# Editing a nanobody against a putative pterin-4-alpha-carbinolamine dehydratase

The target is a putative pterin-4-alpha-carbinolamine dehydratase: MPRLSEAEIAEQLAQRPDWSLENNEIVRTFRLANFPAAIAFVTHVAFLAEAAGHHPDIDIRYNRVRLALTTHDAGGLTEKDFALAAAIDEIMG

The starting nanobody, numbered sequentially along its chain, is: QVQLVESGGGLVQAEGSLRLSCLVSGDYDDDDIMGWYRQAPGKQREFVARIISEDDILYADSVRGRFTISKDNSKKTLYLQMGSLQPEDTAVYYCRLLAFGVYWGQGTQVTVSS

Folding the sequences together gives this model.
Amino acid sequence: MPRLSEAEIAEQLAQRPDWSLENNEIVRTFRLANFPAAIAFVTHVAFLAEAAGHHPDIDIRYNRVRLALTTHDAGGLTEKDFALAAAIDEIMG
Amino acid sequence: QVQLVESGGGLVQAEGSLRLSCLVSGDYDDDDIMGWYRQAPGKQREFVARIISEDDILYADSVRGRFTISKDNSKKTLYLQMGSLQPEDTAVYYCRLLAFGVYWGQGTQVTVSS
Repeated sequence: MPRLSEAEIAEQLAQRPDWSLENNEIVRTFRLANFPAAIAFVTHVAFLAEAAGHHPDIDIRYNRVRLALTTHDAGGLTEKDFALAAAIDEIMG
Repeated sequence: QVQLVESGGGLVQAEGSLRLSCLVSGDYDDDDIMGWYRQAPGKQREFVARIISEDDILYADSVRGRFTISKDNSKKTLYLQMGSLQPEDTAVYYCRLLAFGVYWGQGTQVTVSS
């Protein structure tokens, strides 16, 4: 899976403006209504990630879930990262 | 629970300026994502700008360099300073807050005459 160029990353982020670029990762923090909702959201993300064979770093702080995506084998961002980000955004509707 | 009220729209000549405001009432966190979207007649709503923090701002290419997004957390207000306005910027502008849900304002009309 080839690493995306800076221009390609900019195009992808323009389509997913709720995600941020941080140190060769894309990150988004989701604020859920409460802790059970945060856990349910993470569980849904886990199923999407497993089906895709691509897994985010997940940090849960009460009702906030920070997801970070990168492709370690590519040393940066690939289409896999943005595809999973898109699927995760669909959970929120 | 959360309400967004936009203001500052109106009629302006091309190359003119406007400043939009969005007052947030209800539960609001400093790290919630706030932004502006716009919808021209017959078109889909499109992204304009969003702010997470003063160090994390994103603009659509069509407005970069002409528009400035900012927020004042103490006043719970989101701003959009629009400069060098063109007729193509004519649209209803919507404030958006992404918290534990997506919240939209009712919109404010911006009309740029040639």

All structures and binding outcomes here are computed, not measured.

## Design 1: positions 27, 32, 56 and 98

Changing aspartate 27 to lysine, aspartate 32 to tyrosine, aspartate 56 to proline and leucine 98 to methionine puts this design far behind the starting nanobody in the prediction. Originally, Asp27 and Asp32 in CDR1 form salt bridges with target Arg31, Asp56 hydrogen-bonds to target Ser20, and Leu98 rests against target Asp18. The variant cannot be placed reliably. Removing two acids beside an arginine is a plausible cost, but no single edit can be blamed.

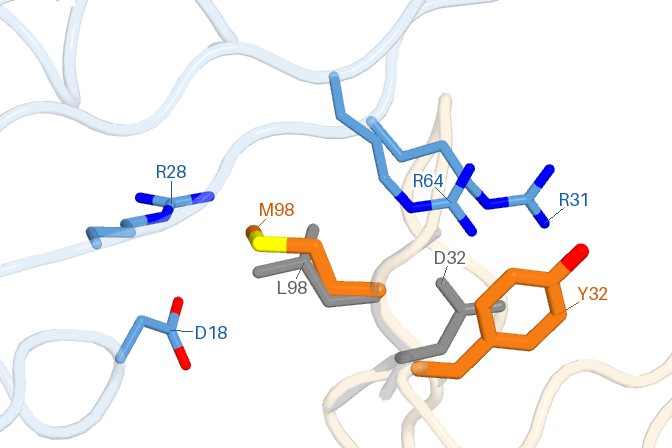
Leucine 98 to methionine and aspartate 32 to tyrosine are overlaid on the earlier pose, with old side chains gray, new ones orange, and target Asp18, Arg28, Arg31 and Arg64 blue. Each close-up shows one of several predicted models, with close polar atoms joined by dashes; a bond that most other predictions lack is treated as absent in the text.

## Design 2: position 99

Alanine 99 to tyrosine is disfavored by the calculation. In CDR3, the alanine only grazes target Arg31, while the tyrosine lies against it. Meanwhile, binder Asp27 loses its salt bridge to that arginine, so the ring may gain its contact by disturbing the arrangement around Arg31.

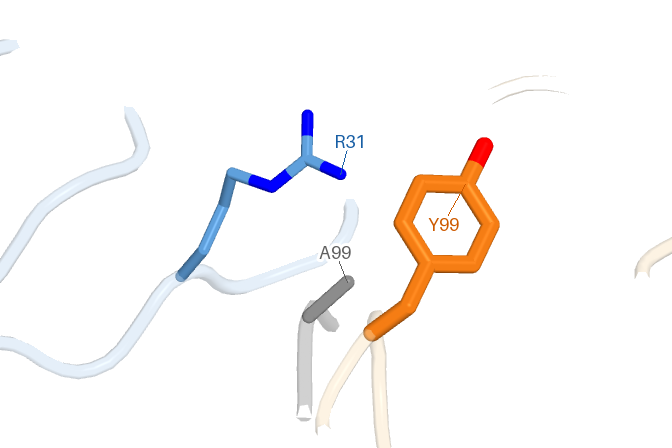
Alanine 99 to tyrosine is shown beside target Arg31.

## Design 3: positions 27 and 100

With aspartate 27 to phenylalanine and phenylalanine 100 to tyrosine, the prediction is about level, and the starting nanobody remains the current lead. Position 27 gives up its salt bridge to target Arg31. Tyr100 still lies against target Arg31, Leu32 and Ala33 but lacks the backbone hydrogen bond to Arg31, while binder Leu58 gains contact with target Leu13. The Asp27 bridge seems dispensable in this combination.

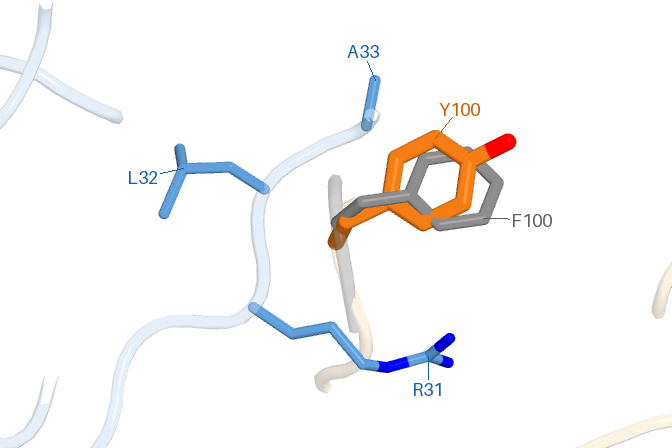
Phenylalanine 100 to tyrosine is shown with target Arg31, Leu32 and Ala33.

## Design 4: position 29

Aspartate 29 to glutamate comes out ahead in the prediction and becomes the current lead. This CDR1 edit keeps the negative charge and lengthens the side chain by one methylene. Glu29 stays against target Arg31 but lacks the salt bridges that Asp29 makes with target Arg31 and Arg64, so the contacts do not explain the gain.

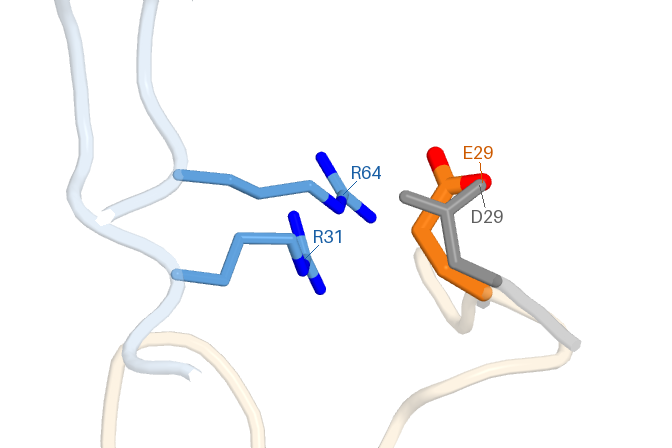
Aspartate 29 to glutamate is shown with target Arg31 and Arg64.

## Design 5: position 99

The calculation strongly disfavors alanine 99 to aspartate. Where alanine makes only light contact, Asp99 presses against target Arg31 and forms a salt bridge, and binder Phe100 regains a backbone hydrogen bond to the same residue. These gains do not account for the result. Possibly another acid is costly to desolvate beside an arginine that CDR1 already supplies with partners.

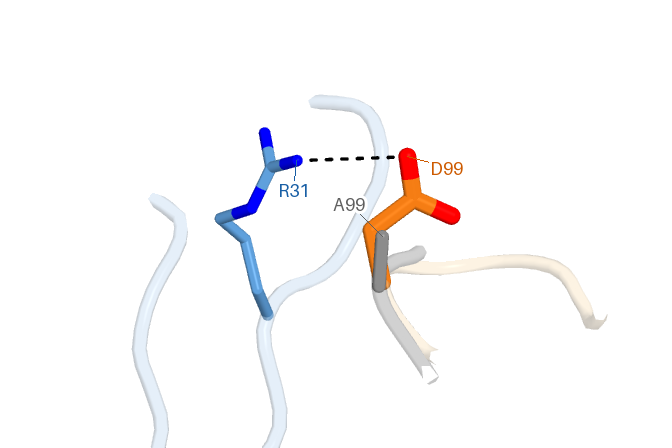
Alanine 99 to aspartate is shown next to target Arg31.

## Design 6: positions 31, 32, 96 and 98

This design combines aspartate 31 to serine, aspartate 32 to glycine, arginine 96 to lysine and leucine 98 to tryptophan, and it comes out far behind in the prediction. In the current lead, the first three positions form salt bridges with target Arg64, Arg31 and Asp18, respectively, and Leu98 also touches that Asp18. No dependable binding mode emerges. Lost charge pairing and the bulk of tryptophan are both possible causes.

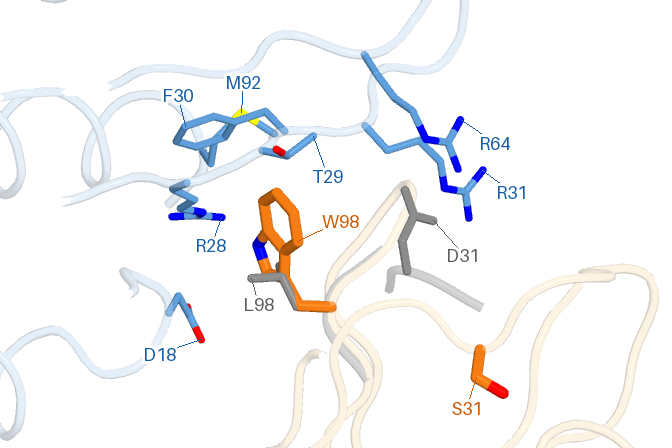
Leucine 98 to tryptophan and aspartate 31 to serine are overlaid on the earlier pose near target Asp18, Arg28, Arg31 and Arg64.

## Design 7: position 31

On its own, aspartate 31 to tryptophan falls behind the current lead in the prediction. A salt bridge with target Arg64 gives way to a glancing contact with target Arg31. The large neutral ring apparently finds too little surface to make up for the lost charge pair.

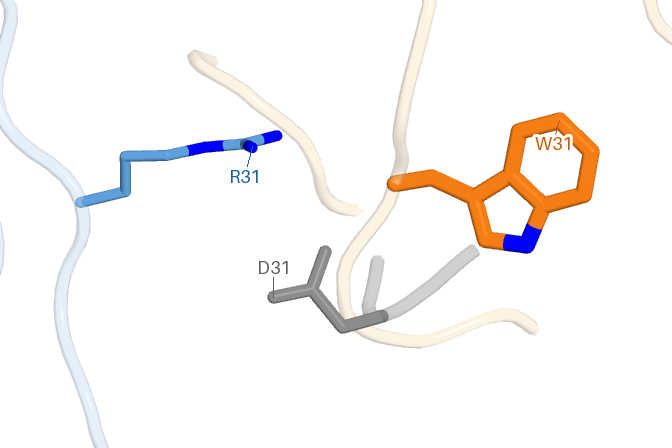
Aspartate 31 to tryptophan is shown near target Arg31, with the old binder overlaid on the new pose.

## Design 8: positions 56, 96, 99 and 100

Together, aspartate 56 to glutamate, arginine 96 to serine, alanine 99 to asparagine and phenylalanine 100 to tyrosine are heavily disfavored by the calculation. In the current lead, Asp56 bonds to target Ser20, Arg96 pairs with target Asp18, and Ala99 and Phe100 lie along target Arg31 to Ala33. The variant's placement is uncertain. Serine cannot replace the Arg96 salt bridge, which makes that edit a suspect, though it is not isolated.

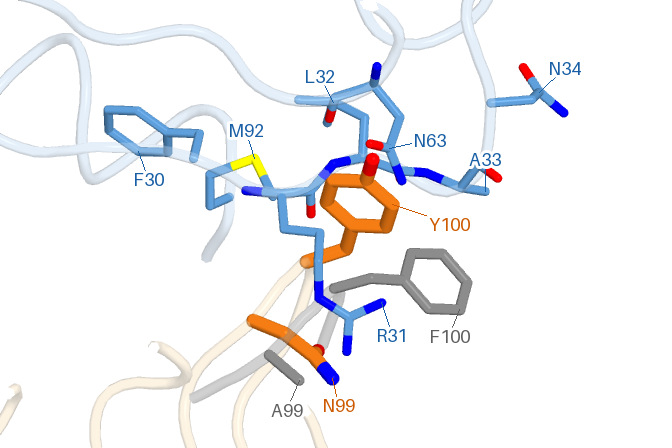
Phenylalanine 100 to tyrosine and alanine 99 to asparagine are overlaid on the earlier pose near target Arg31, Leu32, Ala33 and Met92.

## Design 9: position 50

Arginine 50 to serine lands far behind in the prediction. In CDR2, Arg50 hydrogen-bonds to the backbone of target Pro17 and Trp19, bonds to Ser20 and leans on the Pro17 ring. With serine, the model finds no trustworthy complex. Serine is probably too short to span this network, and so large an effect from one edit suggests that Arg50 is an anchor.

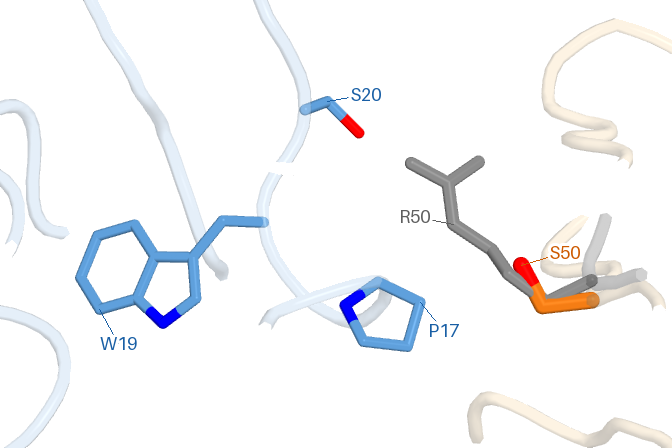
Arginine 50 to serine is shown with target Pro17, Trp19 and Ser20.

## Design 10: positions 98 and 101

The calculation favors leucine 98 to alanine with glycine 101 to leucine, and both edits join the current lead. Leu98 sits against target Asp18, whereas Ala98 only brushes target Asp18 and Arg28. Leu101 just reaches target Met92, where glycine has no lasting contact.

The neighbors change too. Binder Ala99 gains a backbone hydrogen bond to target Arg28 and settles against target Arg31, binder Asp27 gains a backbone hydrogen bond to that Arg31, and Phe100 leaves target Ala33. CDR3 may be seating itself differently, though neither edit can take the credit alone.

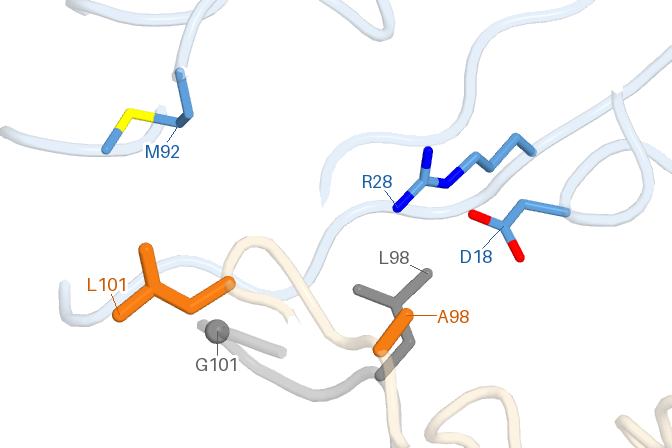
Leucine 98 to alanine and glycine 101 to leucine are shown with target Asp18, Arg28 and Met92.

## Design 11: position 58

Leucine 58 to isoleucine leaves the prediction essentially unchanged and is not carried forward. Leucine rests on target Pro17, while isoleucine, which branches closer to the backbone, only skims Pro17 and Trp19. Close packing here seems to matter little, at least between these similar hydrophobic residues.

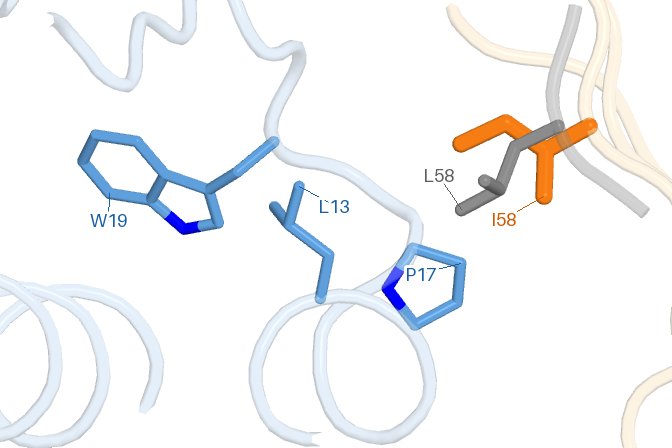
Leucine 58 to isoleucine is shown with target Leu13, Pro17 and Trp19.

## Design 12: positions 31, 32, 50 and 101

Aspartate 31 to asparagine, aspartate 32 to glutamate, arginine 50 to lysine and leucine 101 to tryptophan leave this design far behind in the prediction. The edits affect the salt bridges to target Arg64 and Arg31, the network around target Pro17 and the light contact with target Met92. The new complex is too uncertain to read. Lysine keeps the charge but lacks arginine's flat array of hydrogen-bond donors, which may contribute.

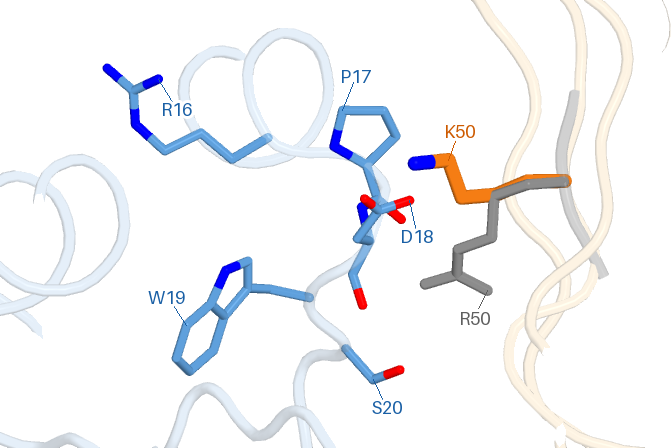
Arginine 50 to lysine is overlaid on the earlier pose beside target Arg16 through Ser20.

## Design 13: positions 56 and 96

Pairing aspartate 56 to asparagine with arginine 96 to leucine is strongly disfavored by the calculation. The original residues engage target Ser20 and Asp18, respectively, and the variant has no reliable docking geometry. Asparagine can in principle still hydrogen-bond to serine, but leucine offers a carboxylate no partner. Losing Arg96 is therefore the likelier cause, although the edits are not separated.

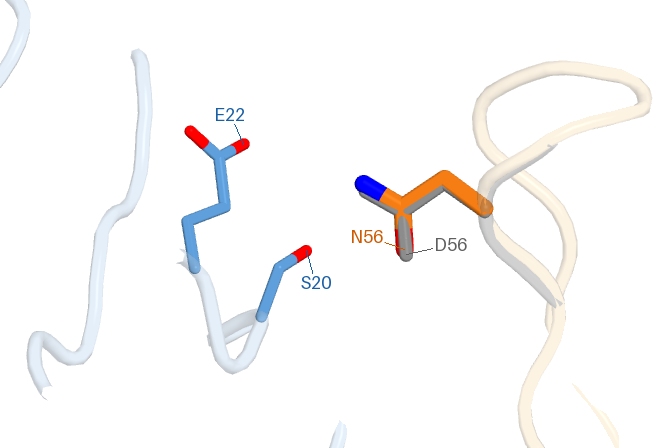
Aspartate 56 to asparagine is overlaid on the earlier pose near target Ser20 and Glu22.

## Design 14: positions 34, 52, 98 and 101

Here methionine 34 to glutamine, isoleucine 52 to lysine, alanine 98 to leucine and leucine 101 to arginine come out far behind in the prediction. Position 34 makes no stable target contact either way. Lys52 keeps a faint contact with target Ser20 but not Asp18, Leu98 returns to target Asp18, and Arg101 loses touch with target Met92.

In CDR1, Glu29 gains a salt bridge to target Arg31, but Asp27 loses its bonds to that residue and Asp31 its bridge to target Arg64. The damage may thus be partly indirect, reaching residues that are not edited.

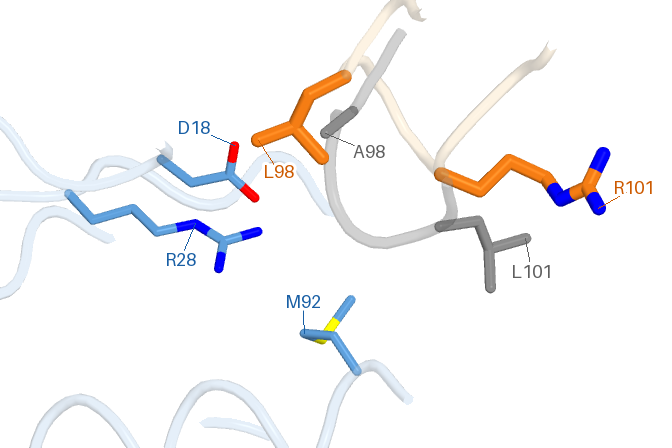
Alanine 98 to leucine and leucine 101 to arginine are shown with target Asp18, Arg28 and Met92.

## Design 15: position 56

The calculation disfavors aspartate 56 to proline. Asp56 hydrogen-bonds to target Ser20, although it sits near the like charge of target Glu22. Proline makes no lasting contact, and binder Asp55 now lies near Glu22 instead. The edit appears to sacrifice a hydrogen bond without relieving the repulsion.

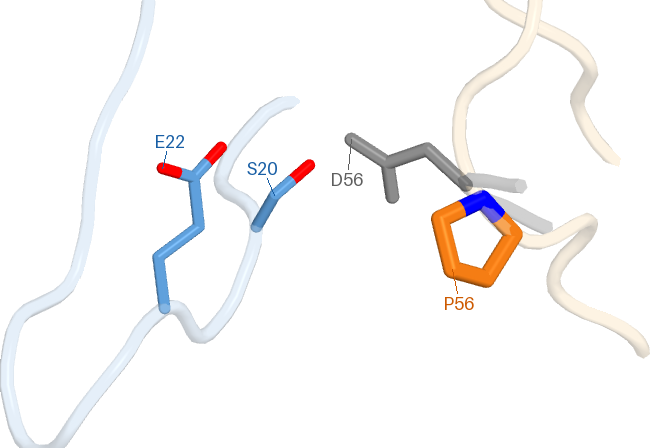
Aspartate 56 to proline is shown with target Ser20 and Glu22.

## Design 16: positions 28, 55, 99 and 100

With tyrosine 28 to arginine, aspartate 55 to serine, alanine 99 to glutamine and phenylalanine 100 to serine, the design comes out ahead in the prediction and becomes the current lead. Binder position 28 still only grazes target Arg31, and position 55 still has no steady partner. Gln99 keeps alanine's backbone hydrogen bond to target Arg28 and its contact with target Arg31.

Ser100 gives up the ring's contacts with target Leu32, Phe41 and Ile91 but stays against Met92. It retains the backbone pairing with target Arg31 and adds a side-chain hydrogen bond to that backbone. Binder Glu29 also gains a salt bridge to Arg31. These polar gains may outweigh the lost hydrophobic contact, but the benefit belongs to the edits as a group.

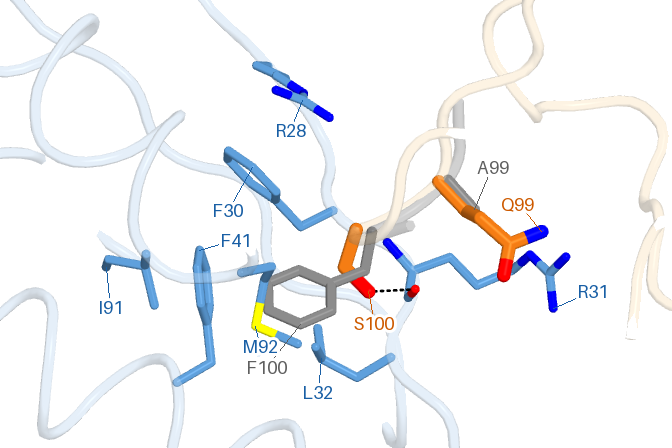
Phenylalanine 100 to serine and alanine 99 to glutamine are shown with target Arg28, Arg31, Leu32, Phe41, Ile91 and Met92.

## Design 17: positions 31 and 50

Aspartate 31 to asparagine plus arginine 50 to lysine is sharply disfavored by the calculation. No convincing complex is found, although both edits look conservative. Asparagine removes the charge that pairs with target Arg64, and lysine probably cannot bridge target Pro17, Trp19 and Ser20 as arginine does. Either loss, or both, could be responsible.

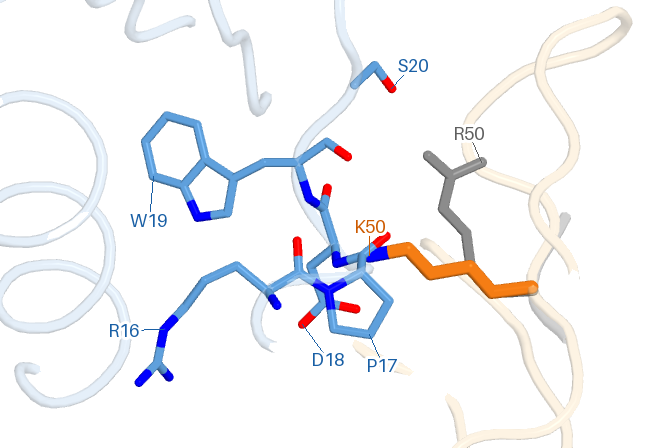
Arginine 50 to lysine is superimposed on the earlier pose with target Arg16, Pro17, Asp18, Trp19 and Ser20.

## Design 18: positions 27, 33, 96 and 100

Combining aspartate 27 to tryptophan, isoleucine 33 to tyrosine, arginine 96 to lysine and serine 100 to phenylalanine puts the design far behind in the prediction. In the current lead, Asp27 and Ser100 bond to target Arg31, Ile33 lies against target Asp18 and Arg28, and Arg96 pairs with that Asp18. The variant cannot be positioned with confidence. Added aromatic bulk or altered salt-bridge geometry might explain this, but the causes cannot be separated.

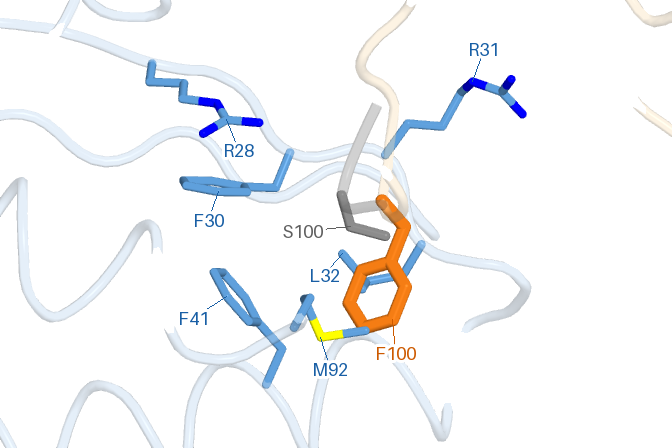
Serine 100 to phenylalanine is overlaid on the earlier pose near target Arg28, Arg31, Leu32, Phe41 and Met92.

## The best design and what this target wants

Design 16 is the best overall, far ahead of the starting nanobody in the prediction, with a confidently modelled interface. It accumulates the edits of designs 4, 10 and 16: QVQLVESGGGLVQAEGSLRLSCLVSGDREDDDIMGWYRQAPGKQREFVARIISESDILYADSVRGRFTISKDNSKKTLYLQMGSLQPEDTAVYYCRLAQSLVYWGQGTQVTVSS

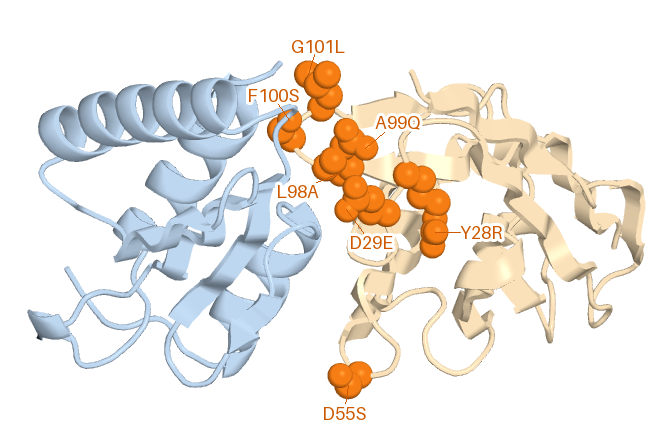
The whole final complex is shown with the target pale blue, the binder pale orange and the side chains that differ from the start as orange spheres.

Around target Pro17 to Ser20, the predictions favor arginine at binder position 50 to hydrogen-bond with the backbone, arginine at 96 to pair with Asp18, and a hydrogen-bonding aspartate at 56. Every design that replaces either arginine falls far behind, even with lysine, although only Arg50 is tested alone. Binder Ile33, Phe47 and Leu58 supply nonpolar contact nearby, and isoleucine is tolerated at 58.

At target Arg31 and Arg64, the predictions favor an acidic CDR1. Binder Asp27, Glu29, Asp31 and Asp32 all form salt bridges in the final model, with Glu29 reaching both arginines. Single edits support Glu29 and Asp31, while Asp27 appears more negotiable.

In CDR3, the favored combination is a small Ala98, neutral polar Gln99 and Ser100 bonding to target Arg28 and Arg31, and a hydrophobic Leu101 against target Met92. The predictions argue against shortening binder Arg50, and against tryptophan at 31, proline at 56, and tyrosine or aspartate at 99, even though those last two add contacts.